# Design review: a minibinder for a ribbon-helix-helix protein

This site asks a binder to cover a nonpolar helical surface while accommodating both acidic and basic side chains around it. The target is a ribbon-helix-helix domain-containing protein from Alphaproteobacteria, and the binder is a helical minibinder of 76 residues.

Target sequence: MADGRPVKRSLTLRGHRTSVSLEDAFWTAFRDMAKARGQTLNGLASEIDEGRESDIGLASAIRVAVLRHAQGRGG

Starting binder sequence: SPEERARYIASALLFAAGLLAVENASSLEELRREYRRHLEELRRRGRPDDAESYSRDLEAFYRRRLRKLRRREAAQ

The predicted pose of the binder on its target:
């Protein structure tokens, strides 16, 4: 059993199942971000997926979004 | 183990920080500096198994951002 390894997380985007592999710390932060914004996880994931500027994977796009959110919240 | 968990999270964090820094750079000089700095951190501190893949992805993002920034400066 891998500690700290990315764990496969299920999401539904536009009616299609998909998955992202995210570390527990990033998944927790993603859930907290969705809660703070009053969004479902699927809704926030869809927003991030639609707004991607590069060919990085959805998991990495979520990591960046979470980090940007954390940096923007001021201490 | 806590140490193993920390290494996985640190690698992912180093990569995400690099992507964000490259995205936020406002000049060609800053872009190149931030890219080199974060690439070096990723290679030095990241898990070896992850570092090669993350480095390729960071470079691809950097090249795309470089092209965008050059176009913006040329248009001014």
């Amino acid at each position: 059993m891998a500690d700290g390894r990315p764990v496969k997380r299920s999401l539904t985007l536009r009616g299609h199942r998909t998955s992202v592999s995210l570390e527990d710390a990033f998944w927790t932060a993603f859930r907290d971000m969705a809660k703070a914004r009053g969004q479902t996880l699927n809704g926030l994931a869809s927003e991030i997926d639609e707004g991607r500027e590069s060919d990085i994977g959805l998991a990495s796009a979520i990591r960046v979004a979470v980090l940007r959110h954390a940096q923007g919240r001021g201490g | 183990s806590p140490e193993e968990r920390a290494r996985y999270i640190a690698s992912a964090l180093l990569f995400a920080a690099g992507l964000l820094a490259v995205e936020n750079a406002s000049s060609l000089e800053e872009l190149r500096r931030e890219y080199r700095r974060h690439l070096e951190e990723l290679r030095r501190r990241g898990r070896p198994d992850d570092a090669e893949s993350y480095s390729r992805d960071l470079e691809a993002f950097y090249r795309r951002r470089l092209r965008k920034l050059r176009r913006r400066e040329a248009a001014q």

Every structure and every effect on binding described here is computed rather than measured. Each variant is made from and compared with the baseline, the best design up to that point. Residues belong to the binder unless marked as the target's.

At the start, helix 1 lies across target Phe26, Ser60, Arg63, Val64 and Leu67, with its early turns against the target's N-terminal loop. From helix 3, Lys68 forms a salt bridge with target Glu53.

Variant 1. For binding to the target, alanine 12 to glutamate is predicted to be very harmful. Ala12, in helix 1, rests against target Phe26, and with glutamate there the binder cannot be placed reliably. A longer, charged side chain plausibly fits poorly against that aromatic ring. The baseline stays.

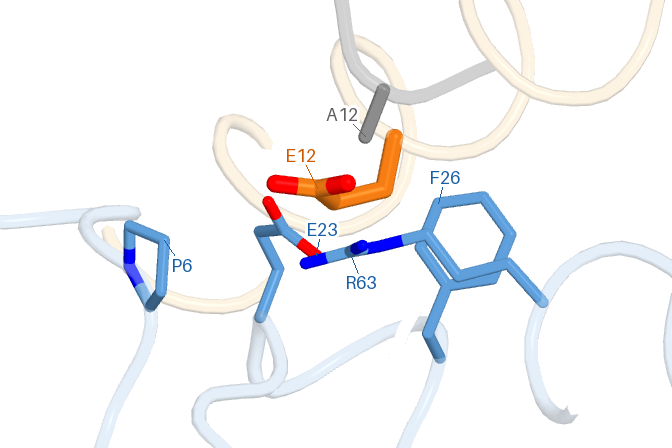
Alanine 12 to glutamate, laid onto the earlier pose, with the old side chain gray, the new one orange, and target Pro6, Glu23, Phe26 and Arg63 blue. These views use one predicted model apiece and draw its polar contacts as dashes; the text follows the consensus of the predictions, so the two can differ.

Variant 2. The mutations are alanine 17 to glutamine and aspartate 50 to threonine, and predicted binding improves on the baseline. Position 17 in helix 1 grazes target Leu67 either way, while position 50 in helix 3 gains a faint contact with target Pro6. The binder shifts: Ala16 trades target Arg63 for target Phe26, Phe15 reaches target Arg63, and Leu19 meets target Ser60, while some packing on the target's N-terminal loop is lost. This reseating may explain the gain, though neither mutation can be credited alone. Both are carried forward.

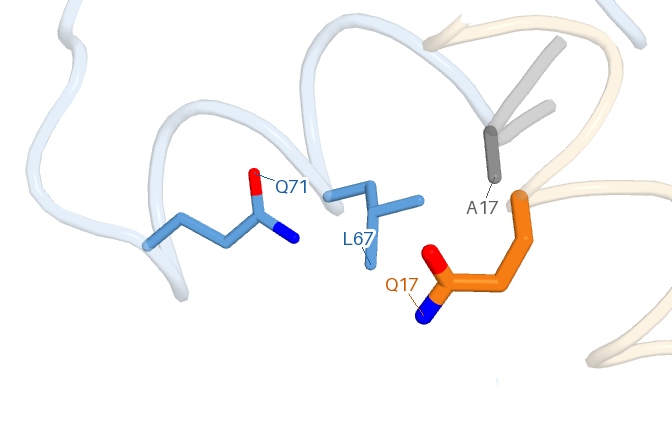
Alanine 17 to glutamine, with target Leu67 and Gln71.

Variant 3. Changing arginine 5 to phenylalanine and phenylalanine 15 to tyrosine is expected to impair binding. In the baseline, these helix 1 residues lie against target Asp3 and Arg63, respectively. The variant has no dependable arrangement on the target. Removing a positive charge near an acid or adding a hydroxyl at a packed position could be responsible, and neither mutation is kept.

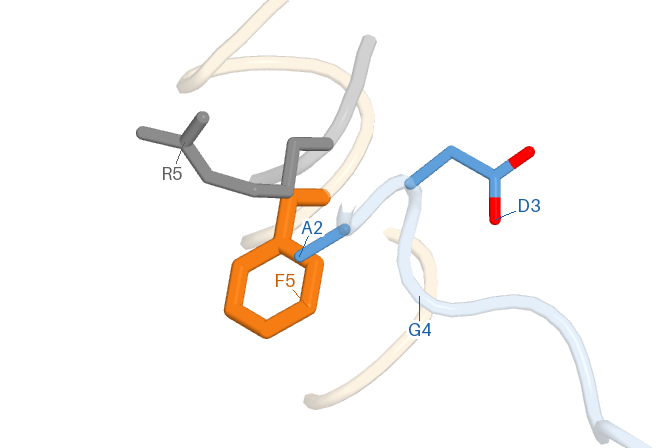
Arginine 5 to phenylalanine, with target Ala2, Asp3 and Gly4.

Variant 4. The variant with aspartate 57 to tyrosine and lysine 68 to glutamate, modelled with the target, appears to be a much weaker binder. On helix 3, Asp57 hydrogen-bonds to target Ser60 and Lys68 just reaches target Glu53; after mutation, the binder's placement is uncertain. Tyrosine may crowd the serine and glutamate may repel the target's acid, but these effects are not separated. The baseline stands.

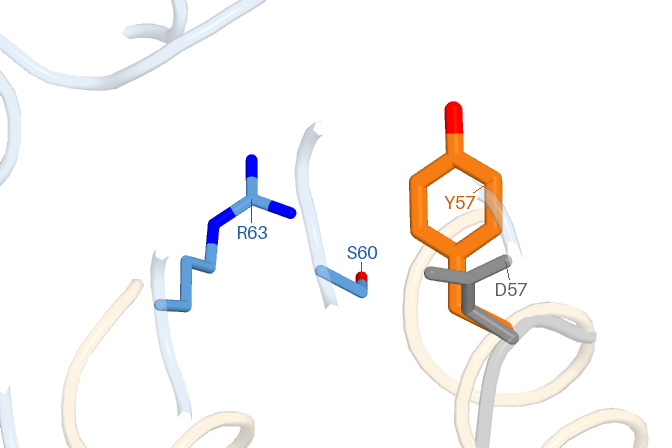
Aspartate 57 to tyrosine, laid onto the earlier pose, with target Ser60 and Arg63.

Variant 5. For binding to the target, glutamate 4 to isoleucine with isoleucine 9 to alanine is predicted to be beneficial. Neither helix 1 position holds a steady contact in the baseline. Afterward, Ile4 brushes target Asp3 and Ala9 brushes target Ala25, while Asp57 and Phe61 lose contact with target Ser60. Removing a negative charge near target Asp3 might help, but the contacts do not clearly explain the gain. Both mutations join the baseline.

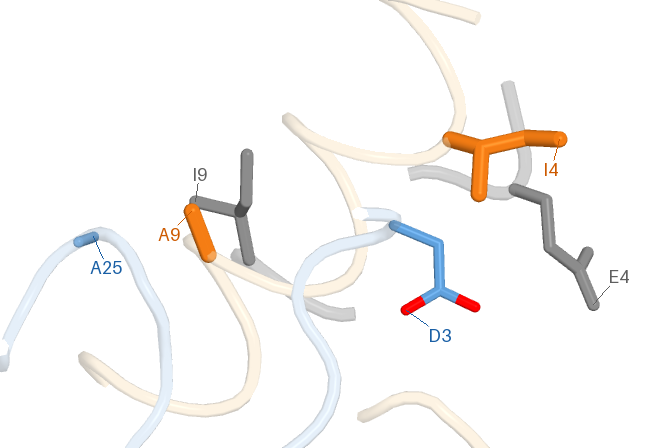
Isoleucine 9 to alanine and glutamate 4 to isoleucine, with target Asp3 and Ala25.

Variant 6. The mutation is alanine 12 to isoleucine, and predicted binding falls far below the baseline. Alanine fits against target Glu23 and Phe26, whereas isoleucine keeps only the ring contact and the binder shifts. Some contacts form elsewhere, but Ala16 leaves target Phe26, Leu19 leaves target Ser60, and Leu20 leaves target Leu67. Even uncharged bulk seems to displace the helix, and alanine stays.

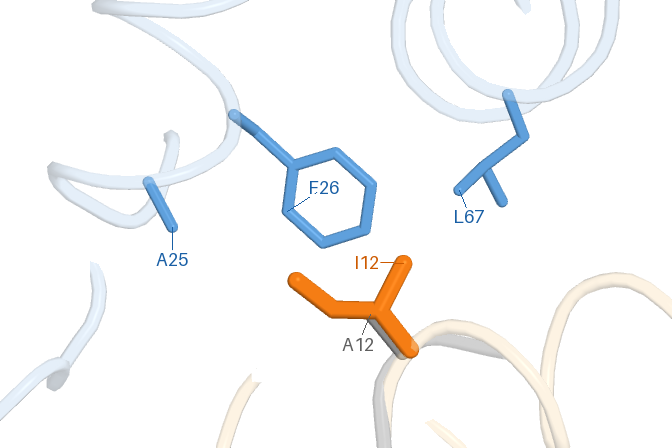
Alanine 12 to isoleucine, with the old binder laid onto the new pose beside target Ala25, Phe26 and Leu67.

Variant 7. Changing arginine 5 to asparagine and aspartate 49 to serine is expected to impair binding severely. Position 5 still meets target Asp3, but the salt bridge from Asp49 in helix 3 to target Arg5 disappears, as does Leu19's contact with target Ser60. The lost charge pair is a likely contributor, although it is not tested alone. Both mutations are dropped.

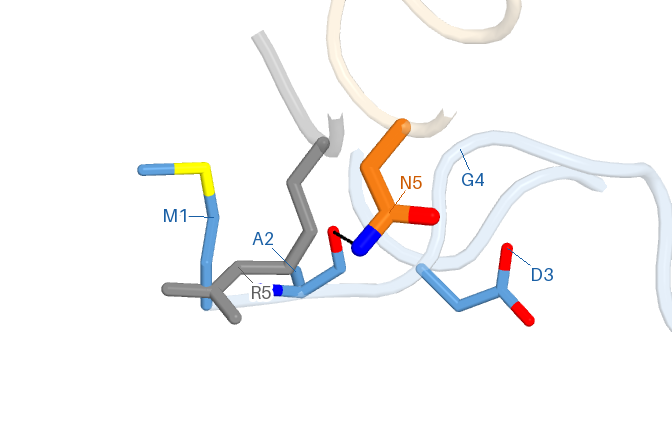
Arginine 5 to asparagine, with target Met1, Ala2, Asp3 and Gly4.

Variant 8. The phenylalanine 15 to leucine variant, modelled with the target, appears to be a stronger binder. Both side chains lie against target Arg63. With leucine, Ile4 settles on target Asp3, Ala16 on target Leu67 and Thr50 on target Pro6, although Arg64 loses hold of target Asp55. The smaller nonpolar side chain may let helix 1 seat more snugly. Leu15 enters the baseline.

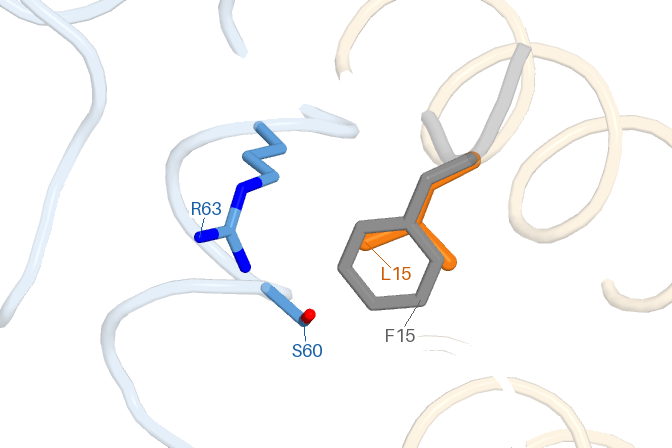
Phenylalanine 15 to leucine, with target Ser60 and Arg63.

Variant 9. For binding to the target, glutamate 23 to phenylalanine with tyrosine 54 to tryptophan is predicted to be very harmful. Binder Glu23 in helix 1 forms a salt bridge with target Arg68, and Tyr54 in helix 3 hydrogen-bonds to target Glu23. The variant yields no trustworthy complex, perhaps because it gives up both the carboxylate and the hydroxyl while adding bulk. The baseline is retained.

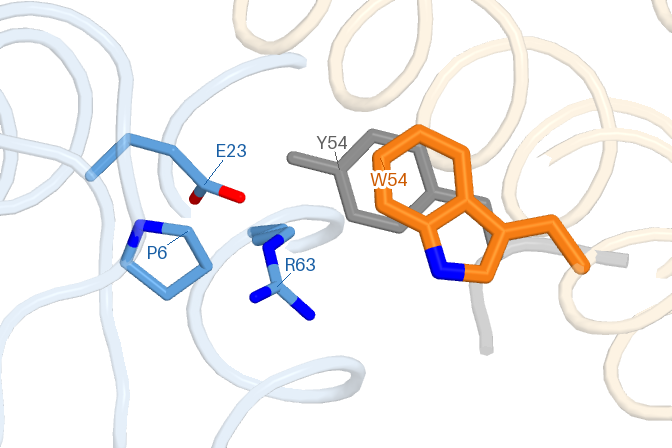
Tyrosine 54 to tryptophan, with target Pro6, Glu23 and Arg63.

Variant 10. The mutations are leucine 19 to glutamine and phenylalanine 61 to tryptophan, and computed binding weakens greatly. Leu19 in helix 1 and Phe61 in helix 3 both cover target Ser60 and Val64. Their replacements keep the valine but lose the serine, and Leu15 leaves target Arg63. New contacts with the target's N-terminal loop apparently cannot make up for this disturbed packing. Neither mutation is kept.

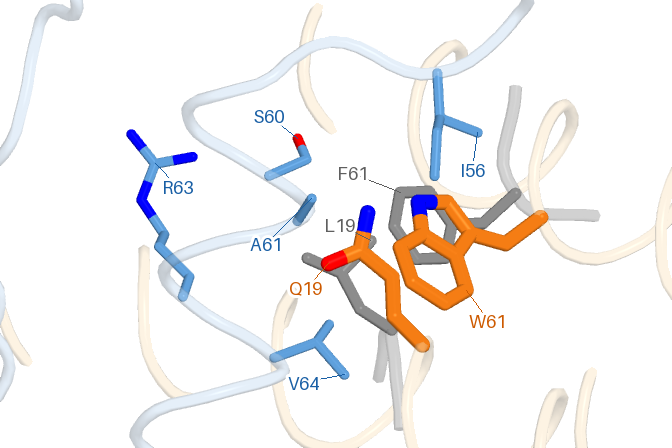
Phenylalanine 61 to tryptophan and leucine 19 to glutamine, with target Ile56, Ser60, Arg63 and Val64.

Variant 11. Changing proline 2 to serine and glutamine 17 to lysine is expected to make little difference to binding. Position 2, at the start of helix 1, has no lasting target contact in either form, and position 17 only skims target Leu67. Such marginal involvement probably explains the tolerance. The baseline is unchanged.

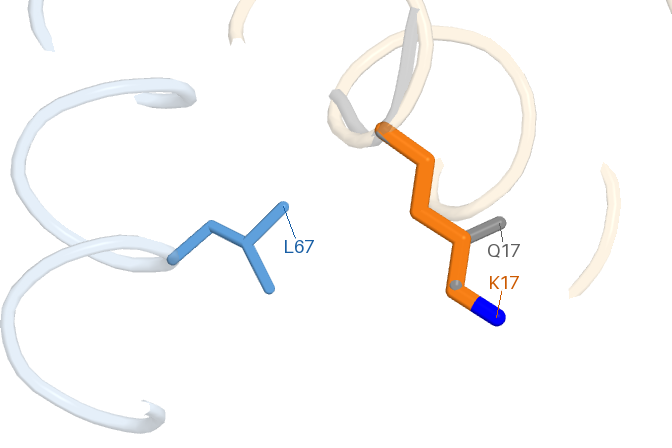
Glutamine 17 to lysine, with target Leu67.

Variant 12. The variant with leucine 13 to threonine and leucine 19 to glutamine, modelled with the target, appears to bind far more weakly. Position 13 in helix 1 keeps a light contact with target Phe26 but loses one with target Leu67. Gln19 hydrogen-bonds to target Ser60 in place of leucine's packing on target Ser60 and Val64. Asp57 loses its own bond to that serine, and Arg5 loses packing on target Ala2 and Asp3. The new hydrogen bond seems a poor exchange, and the baseline stays.

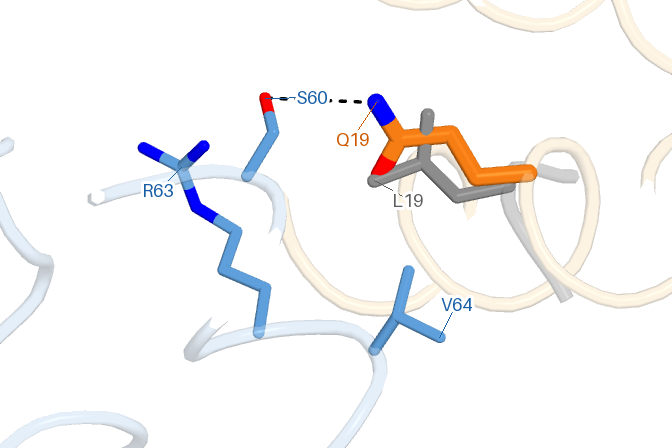
Leucine 19 to glutamine, with target Ser60, Arg63 and Val64.

Variant 13. For binding to the target, isoleucine 4 to glutamate with alanine 12 to leucine is predicted to be very harmful. In the baseline, Ile4 meets target Asp3 and Ala12 sits against target Glu23 and Phe26. The variant cannot be positioned with confidence. Earlier baselines accommodate Glu4, so crowding at position 12 is the likelier cause. Both mutations are set aside.

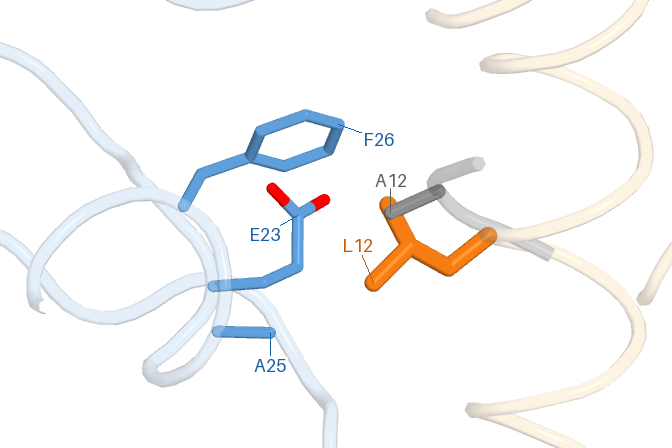
Alanine 12 to leucine, with target Glu23, Ala25 and Phe26.

Variant 14. The mutations are glutamate 23 to valine and arginine 64 to lysine, and predicted binding drops sharply. Val23 only grazes target Val64 and Arg68, giving up the salt bridge to the latter. Lys64 in helix 3 preserves arginine's packing on target Glu53 and Ile56, which suggests that the missing bridge matters more. The baseline holds.

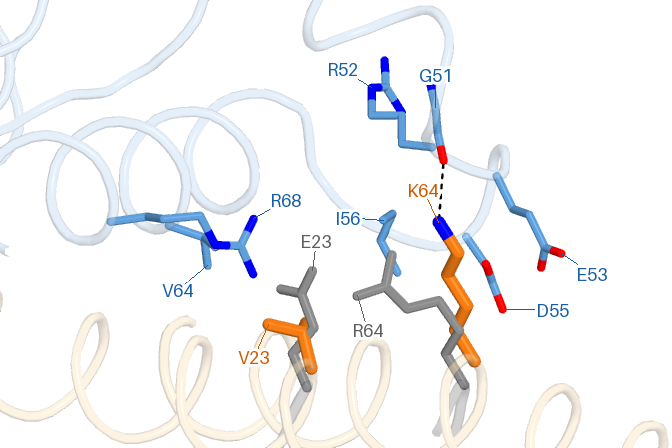
Arginine 64 to lysine and glutamate 23 to valine, with target Glu53, Ile56, Val64 and Arg68.

Variant 15. Changing isoleucine 4 to threonine and arginine 64 to glycine is expected to leave binding about the same. Thr4 still rests on target Asp3, while Gly64 loses target Ile56 and scarcely reaches target Glu53. The side chain at 64 thus looks dispensable, which further implicates position 23 in variant 14. Neither mutation is adopted.

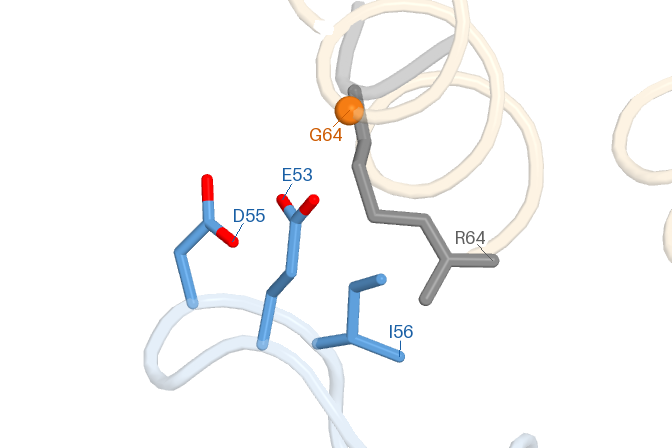
Arginine 64 to glycine, with target Glu53, Asp55 and Ile56.

Variant 16. The alanine 12 to leucine variant, modelled with the target, appears to be a much weaker binder. Where alanine fits against target Glu23 and Phe26, leucine leaves the complex poorly defined. This mutation alone therefore suffices for a loss like that in variant 13, consistent with a tight limit on size. Ala12 remains.

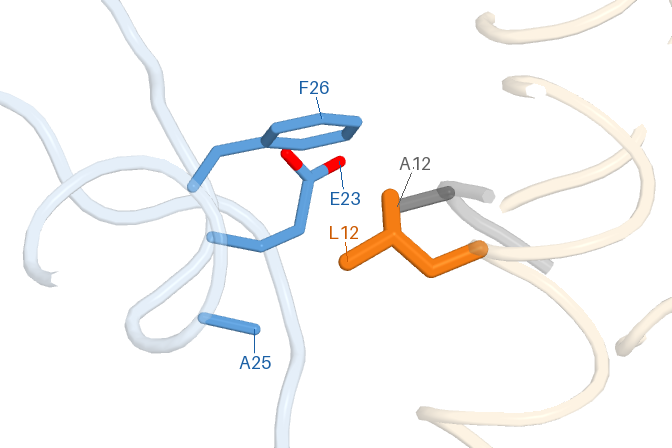
Alanine 12 to leucine, beside target Glu23, Ala25 and Phe26.

Variant 17. For binding to the target, leucine 19 to arginine is predicted to be very harmful. Leucine covers target Ser60 and Val64, and with arginine no convincing complex emerges. A long, positive side chain presumably suits neither the valine nor nearby target Arg63. As in both glutamine variants, polarity here accompanies a large loss, and the baseline stays.

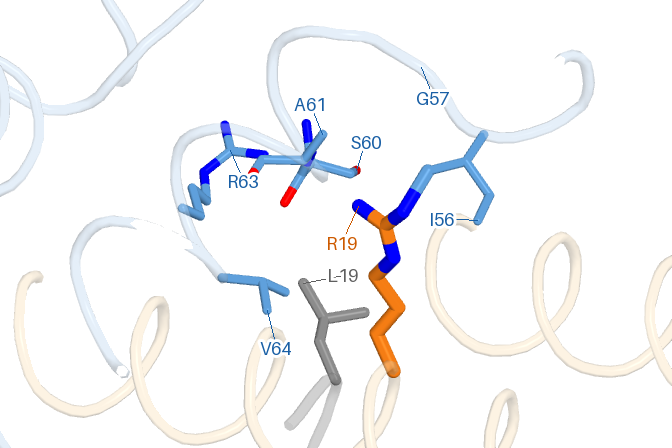
Leucine 19 to arginine, with target Ile56, Ser60, Arg63 and Val64.

The best design overall is variant 8, which is predicted to bind far better than the start and has a confidently modelled interface. It carries glutamate 4 to isoleucine, isoleucine 9 to alanine, phenylalanine 15 to leucine, alanine 17 to glutamine and aspartate 50 to threonine.

Final binder sequence: SPEIRARYAASALLLAQGLLAVENASSLEELRREYRRHLEELRRRGRPDTAESYSRDLEAFYRRRLRKLRRREAAQ

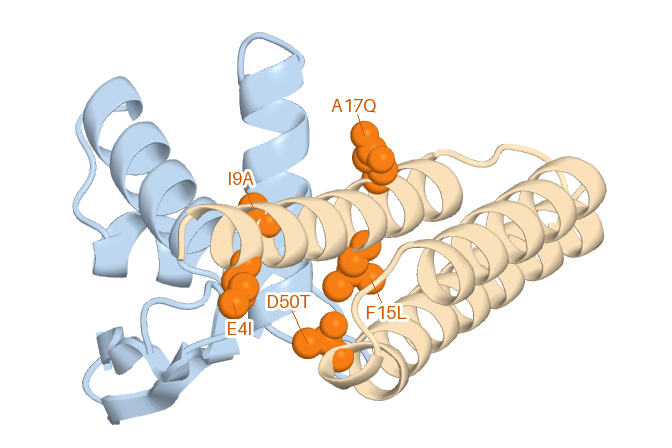
The final complex, with the target pale blue, the binder pale orange and the side chains that differ from the start as orange spheres.

The predictions favor a compact, nonpolar face on helix 1: alanine at 12 against target Phe26, leucine rather than phenylalanine at 15 against target Arg63, and leucine at 19 over target Ser60 and Val64. Ala16, Leu20 and Phe61 extend this surface, and Arg5 and Tyr8 hold the target's N-terminal loop, though none of these is tested alone.

Around that face, the predictions favor complementary polar groups: binder Glu23 for target Arg68, Asp49 for target Arg5, Tyr54 for target Glu23, and Asp57 for target Ser60 and Arg63. This evidence comes from paired mutations and is less certain, as is the apparent tolerance at positions 2, 4, 17 and 64. The predictions argue against enlarging position 12, placing a polar or charged side chain at 19, or removing the acids that face the target's arginines.